Changing a nanobody against a DUF3343 domain-containing protein

The target, a bacterial DUF3343 domain-containing protein: MPAATDRPAPTGSLLLLFETTHAAMEAEEQIINSGFWCDVVPRPPEVAAALCGLAIEINTADREDVSGILAKAGIEFEPYPRKGEGDA

The starting nanobody, numbered sequentially along its chain: DVQLVESGGGVVQPGGSLRLSCVASGYTSGITSIGWYRQAPGKEREKVAHILIDGTITYADSAKGRFTISRDESKNTVYLQMNSLRPEDTAAYYCRAFIPFERVEYWGQGTLVTVSS

Co-folded model of the target and the binder:
Amino acid sequence: MPAATDRPAPTGSLLLLFETTHAAMEAEEQIINSGFWCDVVPRPPEVAAALCGLAIEINTADREDVSGILAKAGIEFEPYPRKGEGDA
Amino acid sequence: DVQLVESGGGVVQPGGSLRLSCVASGYTSGITSIGWYRQAPGKEREKVAHILIDGTITYADSAKGRFTISRDESKNTVYLQMNSLRPEDTAAYYCRAFIPFERVEYWGQGTLVTVSS
């Protein structure tokens, strides 16, 4: 029985925002190749247009590991919490 | 298809030890990263320990010095040795595998650990 997980994602997810499309694409590759799930999504509309139009979604539980991976690769990003646990 | 089955949970007194097992069954191939997460009632799921694709091991701060993740490749099994258990370690413990080629993560059904007097 092939399955995406049948368990819900963590109650919060974290978006990673980037200045350039190149940085976002490189970040996706680093995250996947290190062994973590991520998804490429549109930048939230309320975020400044000067940033890249793509963001990367990760599980909040993976924040520390992913941050370390990107820092080691020299990829700058800005974390942006998604709506979830009571956030407006 | 990959299936992960956790075992080894139970009720233990504070200061006690448990060893969790995660057996991968079904079709497994290629490079994977694998780790343990836990979720207490009403709380978000959190990382406990990972073995990354390159073999690097990482722990959550709450696990360092008390928990040890290890792997027996011949048995497709990953273990979590939990020592010096505390009531705040009470949670369902989940095994997760991620396969970069498929870009898919697999989760086990969880095993319950209760640390109580």

All structures and outcomes here are computed predictions, with no experiment behind them.

What is the predicted effect on binding of L to Y at position 52? Strongly negative. In the starting design, binder L52 in CDR2 rests against target F36. With tyrosine, no reliable binding pose emerges, perhaps because the larger ring does not fit. The starting design remains the incumbent, the best so far and the base for the next round.

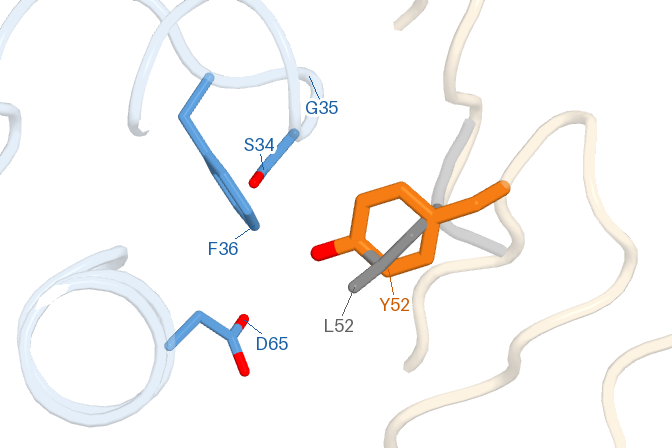
L to Y at position 52, overlaid on the earlier pose near target S34, G35 and F36, with the old side chain gray, the new one orange and target residues blue. Here and below, any dashes link polar atoms that lie close in one sampled model; the text follows the consensus of the predictions, so the two can differ.

Do R to M at position 96 and P to N at position 100 together reduce predicted binding? Yes, they reduce it. In CDR3, binder R96 hydrogen-bonds to the target's G35 backbone and forms a salt bridge with D62, while binder P100 only grazes target I32. The variant has no dependable pose. Methionine cannot replace arginine's polar bonds, and losing proline may loosen the loop, but this round cannot separate the two. Both are dropped.

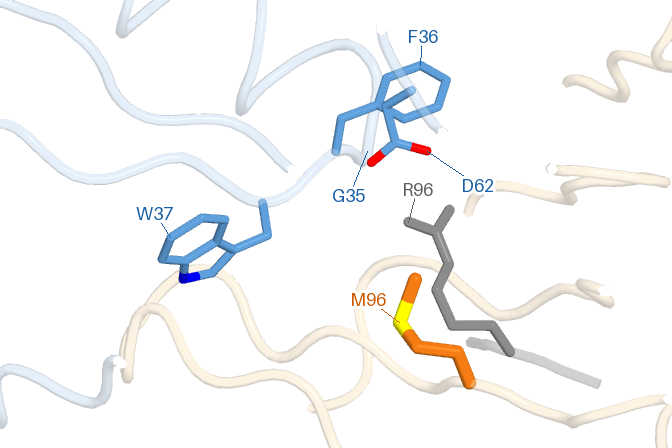
R to M at position 96, with target G35, F36, W37 and D62.

Were the binder to carry R to K at position 103 and E to Q at position 105, how would it fare? Likely better than the incumbent. In CDR3, R103 pairs with target E28 and leans on I32, whereas K103 hydrogen-bonds through its backbone to target W37. Q105 keeps the glutamate's packing on W37 and adds a hydrogen bond to target N59, which suits an amide able to both donate and accept. Elsewhere, binder Y37 gains packing on target D62, while binder I53 and T58 lose contacts with S34 and D65, respectively. Neither change can take sole credit, and both are carried forward.

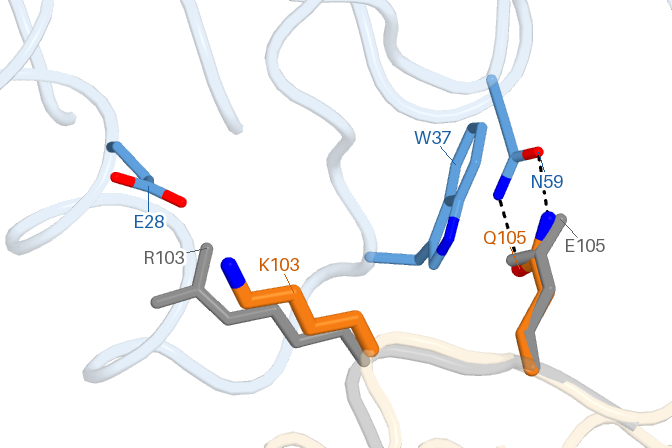
R to K at position 103 and E to Q at position 105, with the old binder overlaid on the new pose beside target E28, W37 and N59.

What is the computed effect of F to Y at position 98 together with V to R at position 104? Neutral. Binder F98 in CDR3 lies across target I32, G35, F36 and W37, and tyrosine keeps all of these but I32. Position 104 only brushes target W37 with either side chain. Keeping an aromatic ring at 98 seems to preserve most of the packing, but the incumbent stays.

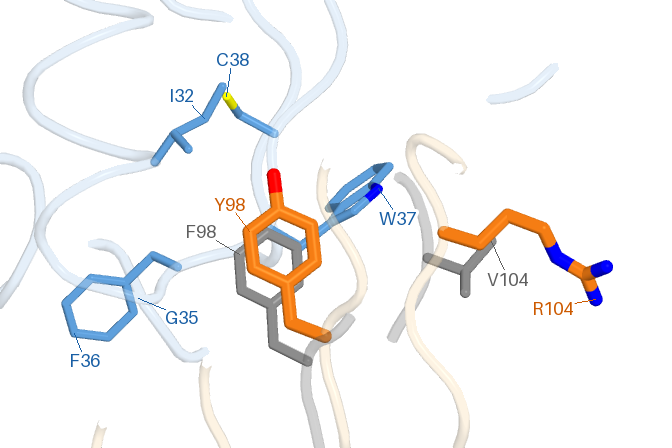
F to Y at position 98 and V to R at position 104, with target I32, G35, F36 and W37.

Does Q to R at position 105 reduce predicted binding? Yes, sharply. Binder Q105 sits against target W37 and bonds to N59, while the arginine variant finds no credible pose. A longer, charged side chain may be unable to reproduce that fit, even with the target's acidic D62 nearby. Glutamine stays.

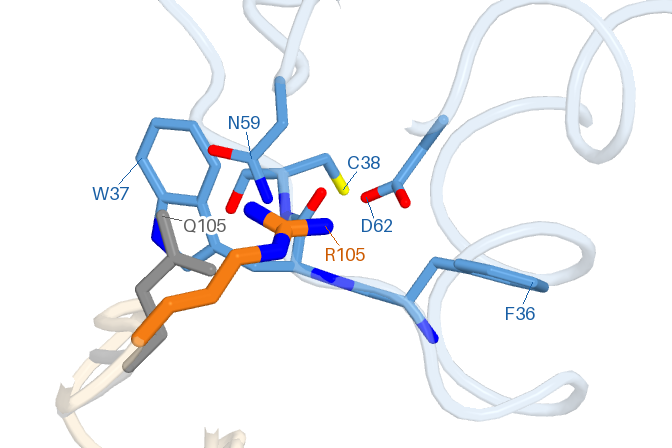
Q to R at position 105, overlaid on the earlier pose near target W37, N59 and D62.

How would the binder fare with Q to M at position 105? Likely far worse than the incumbent. Again the pose is too uncertain to show contacts. Methionine is close to glutamine in size but lacks its amide, which suggests that the bond to target N59 matters and that packing on W37 is not enough. The change is discarded.

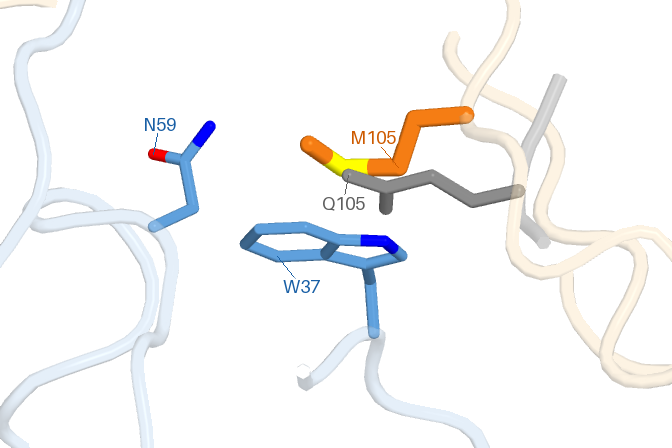
Q to M at position 105, with target W37 and N59.

What does L to F at position 52 do to predicted binding? It weakens it greatly. In the incumbent, binder L52 only skims target N33, S34 and G35. Phenylalanine presses onto G35, and binder S33 in CDR1 loses its own packing there. As with tyrosine, a ring may crowd this stretch of the target. Leucine stays.

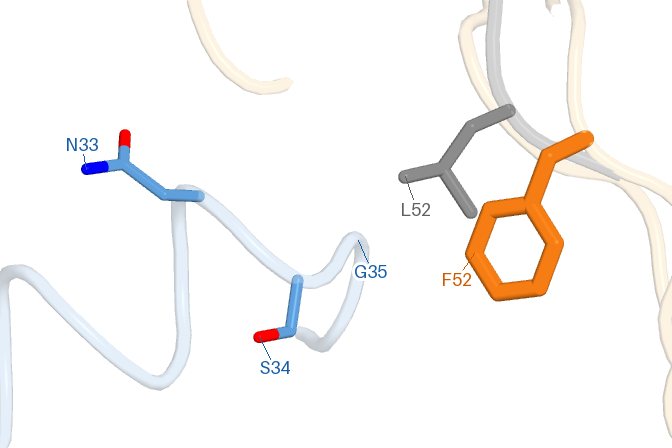
L to F at position 52, with target N33, S34 and G35.

Does V to W at position 104 reduce modelled binding? Yes, it does. Tryptophan makes no more than the marginal contact with target W37 that valine makes, and binder H50 gains a hydrogen bond to the target's G35 backbone. These contacts do not explain the decline. Valine stays.

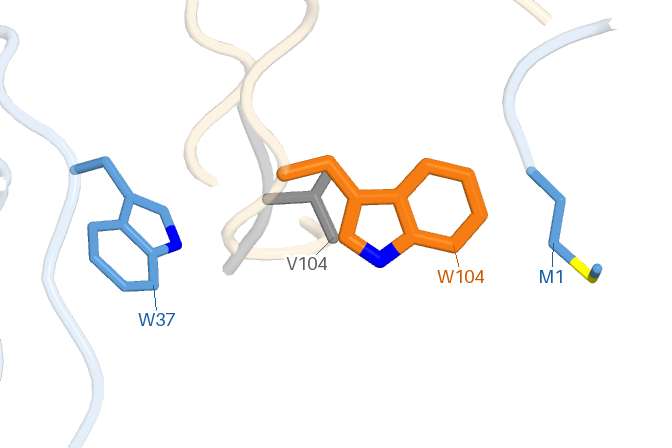
V to W at position 104, with target M1 and W37.

Were the binder to carry L to V at position 52, how would it compare? Likely better than the incumbent. Leucine's light contact with target N33, S34 and G35 shrinks to a touch on S34, and binder H50 in CDR2 gains the hydrogen bond to the G35 backbone. The smaller side chain may let CDR2 settle closer, though the previous round shows that this bond alone guarantees nothing. V52 is carried forward.

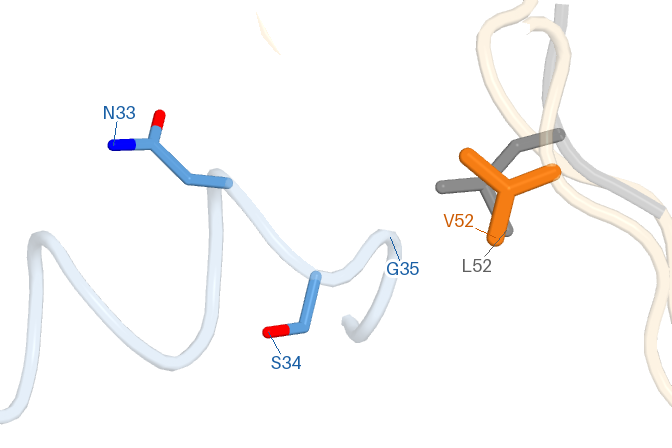
L to V at position 52, with target N33, S34 and G35.

What is the predicted effect of Q to Y at position 105? Negative. Tyrosine gives up the bond to target N59, packs against F36 and W37, and hydrogen-bonds to D62 and the W37 backbone. The pose shifts, bringing binder V52 onto target S34 and binder K103 into a salt bridge with D39. However, binder Y37 loses its packing on target A61 and D62, and H50 loses its bond to G35. The new contacts apparently cost more than they return, so glutamine stays.

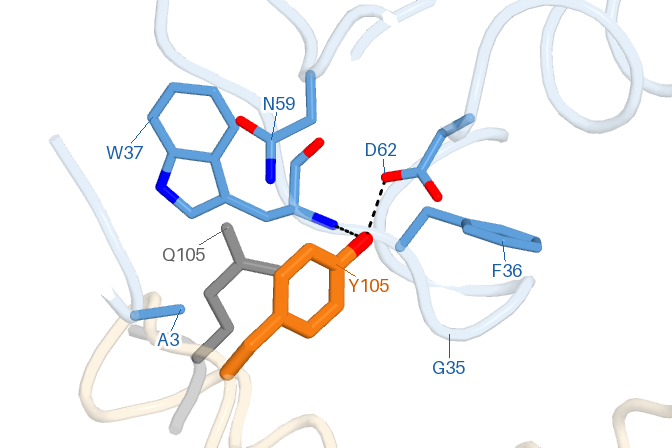
Q to Y at position 105, with target F36, W37, N59 and D62.

Does H to Y at position 50 reduce predicted binding? No, binding holds. Tyrosine keeps histidine's bond to the target's G35 backbone and its packing on F36, though not its packing on G35. Binder V52 and K103 gain contact with target F36 and I32, respectively, while binder R96 loses its bond to G35. Either polar ring appears to serve, and the incumbent keeps histidine.

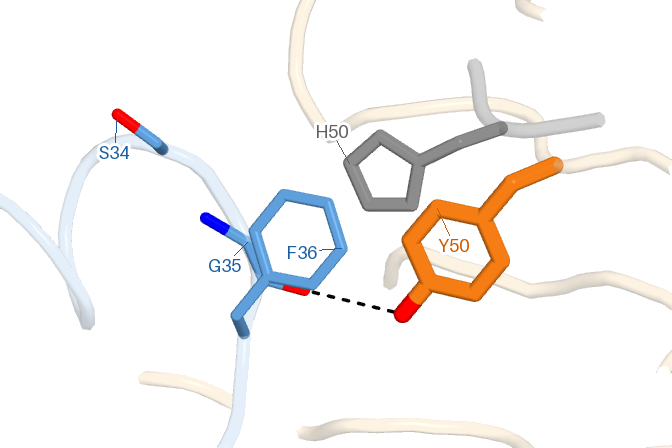
H to Y at position 50, with target S34, G35 and F36.

How would the binder fare with K to N at position 103? Likely on par with the incumbent. By now binder K103 only grazes target W37, and asparagine forms a hydrogen bond to target D39 instead. A positive charge seems dispensable here, but the new bond brings no clear gain. Lysine stays.

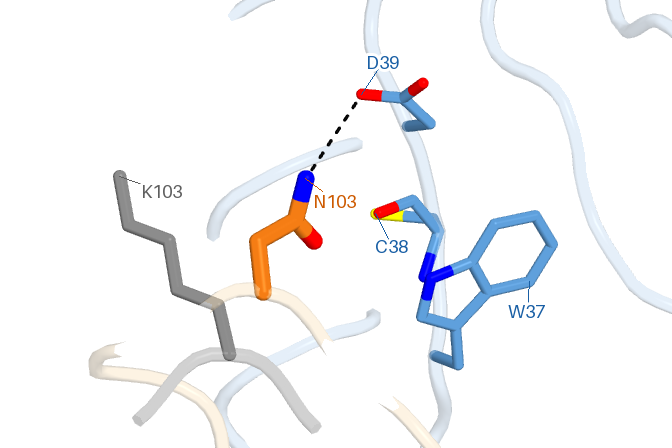
K to N at position 103, with target W37, C38 and D39.

What is the computed effect of V to T at position 52? Negative. Both side chains just reach target S34, and binder K103 gains packing on target I32, so the contacts offer little explanation. Threonine has valine's shape with a hydroxyl in place of a methyl, which suggests that this position prefers a nonpolar group. Valine stays.

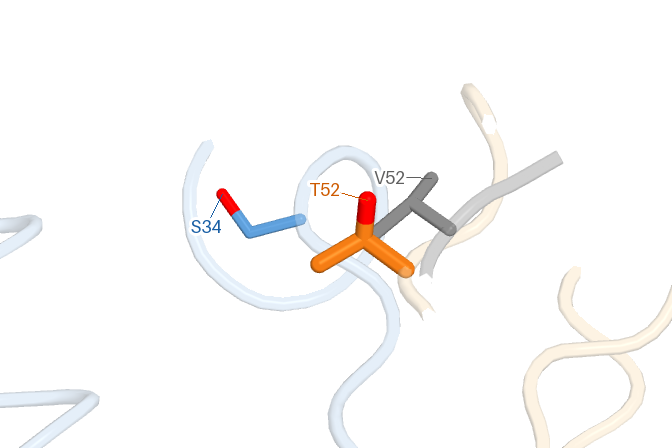
V to T at position 52, with target S34.

Does Q to F at position 105 reduce predicted binding? Yes, severely. Glutamine's contacts with target W37 and N59 give way to a model with no trustworthy pose. Phenylalanine is bulky and lacks even the hydroxyl that tyrosine offers, so it probably suits neither the space nor the polar partner. The change is dropped.

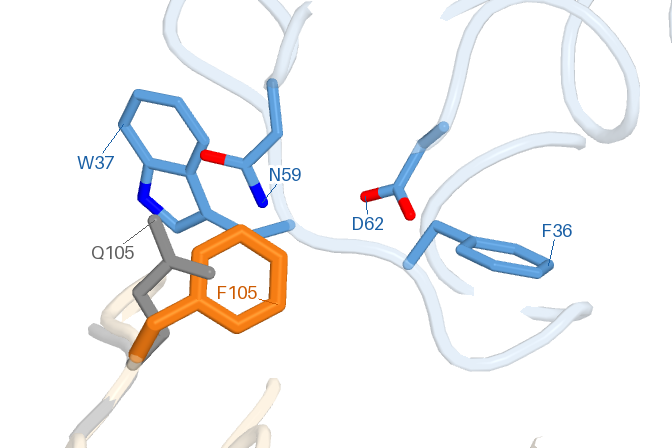
Q to F at position 105, overlaid on the earlier pose near target F36, W37, N59 and D62.

Were the binder to carry H to Y at position 50 and R to G at position 96, how would it fare? Likely far worse than the incumbent. Y50 keeps histidine's contacts with target G35 and F36, but G96 loses arginine's bond to the G35 backbone and makes no lasting contact. The pose moves, with binder E44 gaining a salt bridge to target R63 and binder R45 leaving T11. Because Y50 alone is neutral, glycine is the likely cause, perhaps by leaving a gap or loosening the base of CDR3. Neither change is kept.

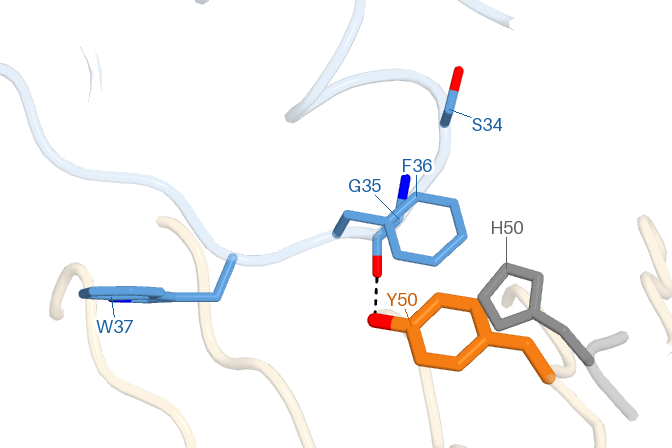
H to Y at position 50, with target S34, G35, F36 and W37.

What is the predicted effect of R to H at position 96? Positive. Binder R96 bonds to the target's G35 backbone, whereas histidine only lightly touches target W37 and N59. The contacts do not account for the gain, though a compact polar ring may fill the space with less strain than arginine. H96 is kept.

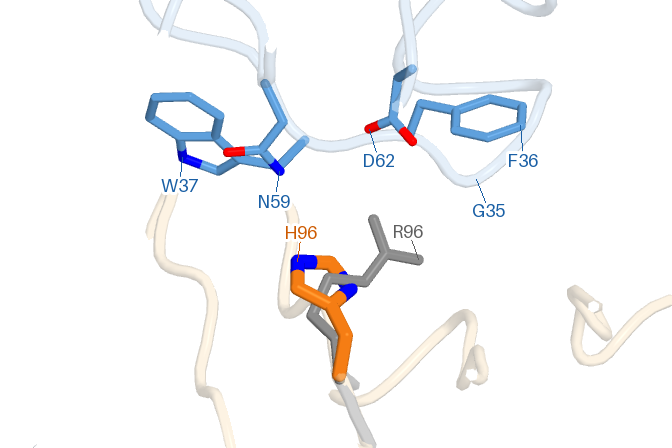
R to H at position 96, with target G35, W37, N59 and D62.

The best design overall carries V52, H96, K103 and Q105. It is predicted to bind far better than the starting nanobody, with moderate confidence in the modelled interface.

Its sequence: DVQLVESGGGVVQPGGSLRLSCVASGYTSGITSIGWYRQAPGKEREKVAHIVIDGTITYADSAKGRFTISRDESKNTVYLQMNSLRPEDTAAYYCHAFIPFEKVQYWGQGTLVTVSS

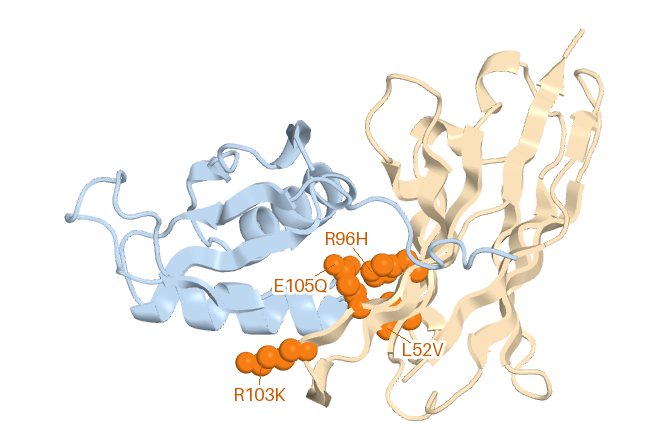
The whole final complex, with the target pale blue, the binder pale orange and the side chains that differ from the start as orange spheres.

Against this target, the predictions favor a binder built around the target's G35, F36 and W37 loop. Binder S33 and a polar ring at 50 bond to the G35 backbone, an aromatic ring at 98 covers the loop, and glutamine at 105 packs on W37 while bonding to N59. The framework contributes too, with binder Y37 on target A61 and D62, K47 paired with D65, and R45 and W107 on T11, although these positions are never varied. Binder K103 pairs with target E28 in the final model, but asparagine does about as well in an earlier design.

The predictions also favor small, nonpolar valine at 52 and histidine at 96. They argue against aromatic rings or threonine at 52, tryptophan at 104, probably glycine at 96, and arginine, methionine or the aromatics tyrosine and phenylalanine at 105. In these models, a side chain that fits counts for more than one that simply adds contacts.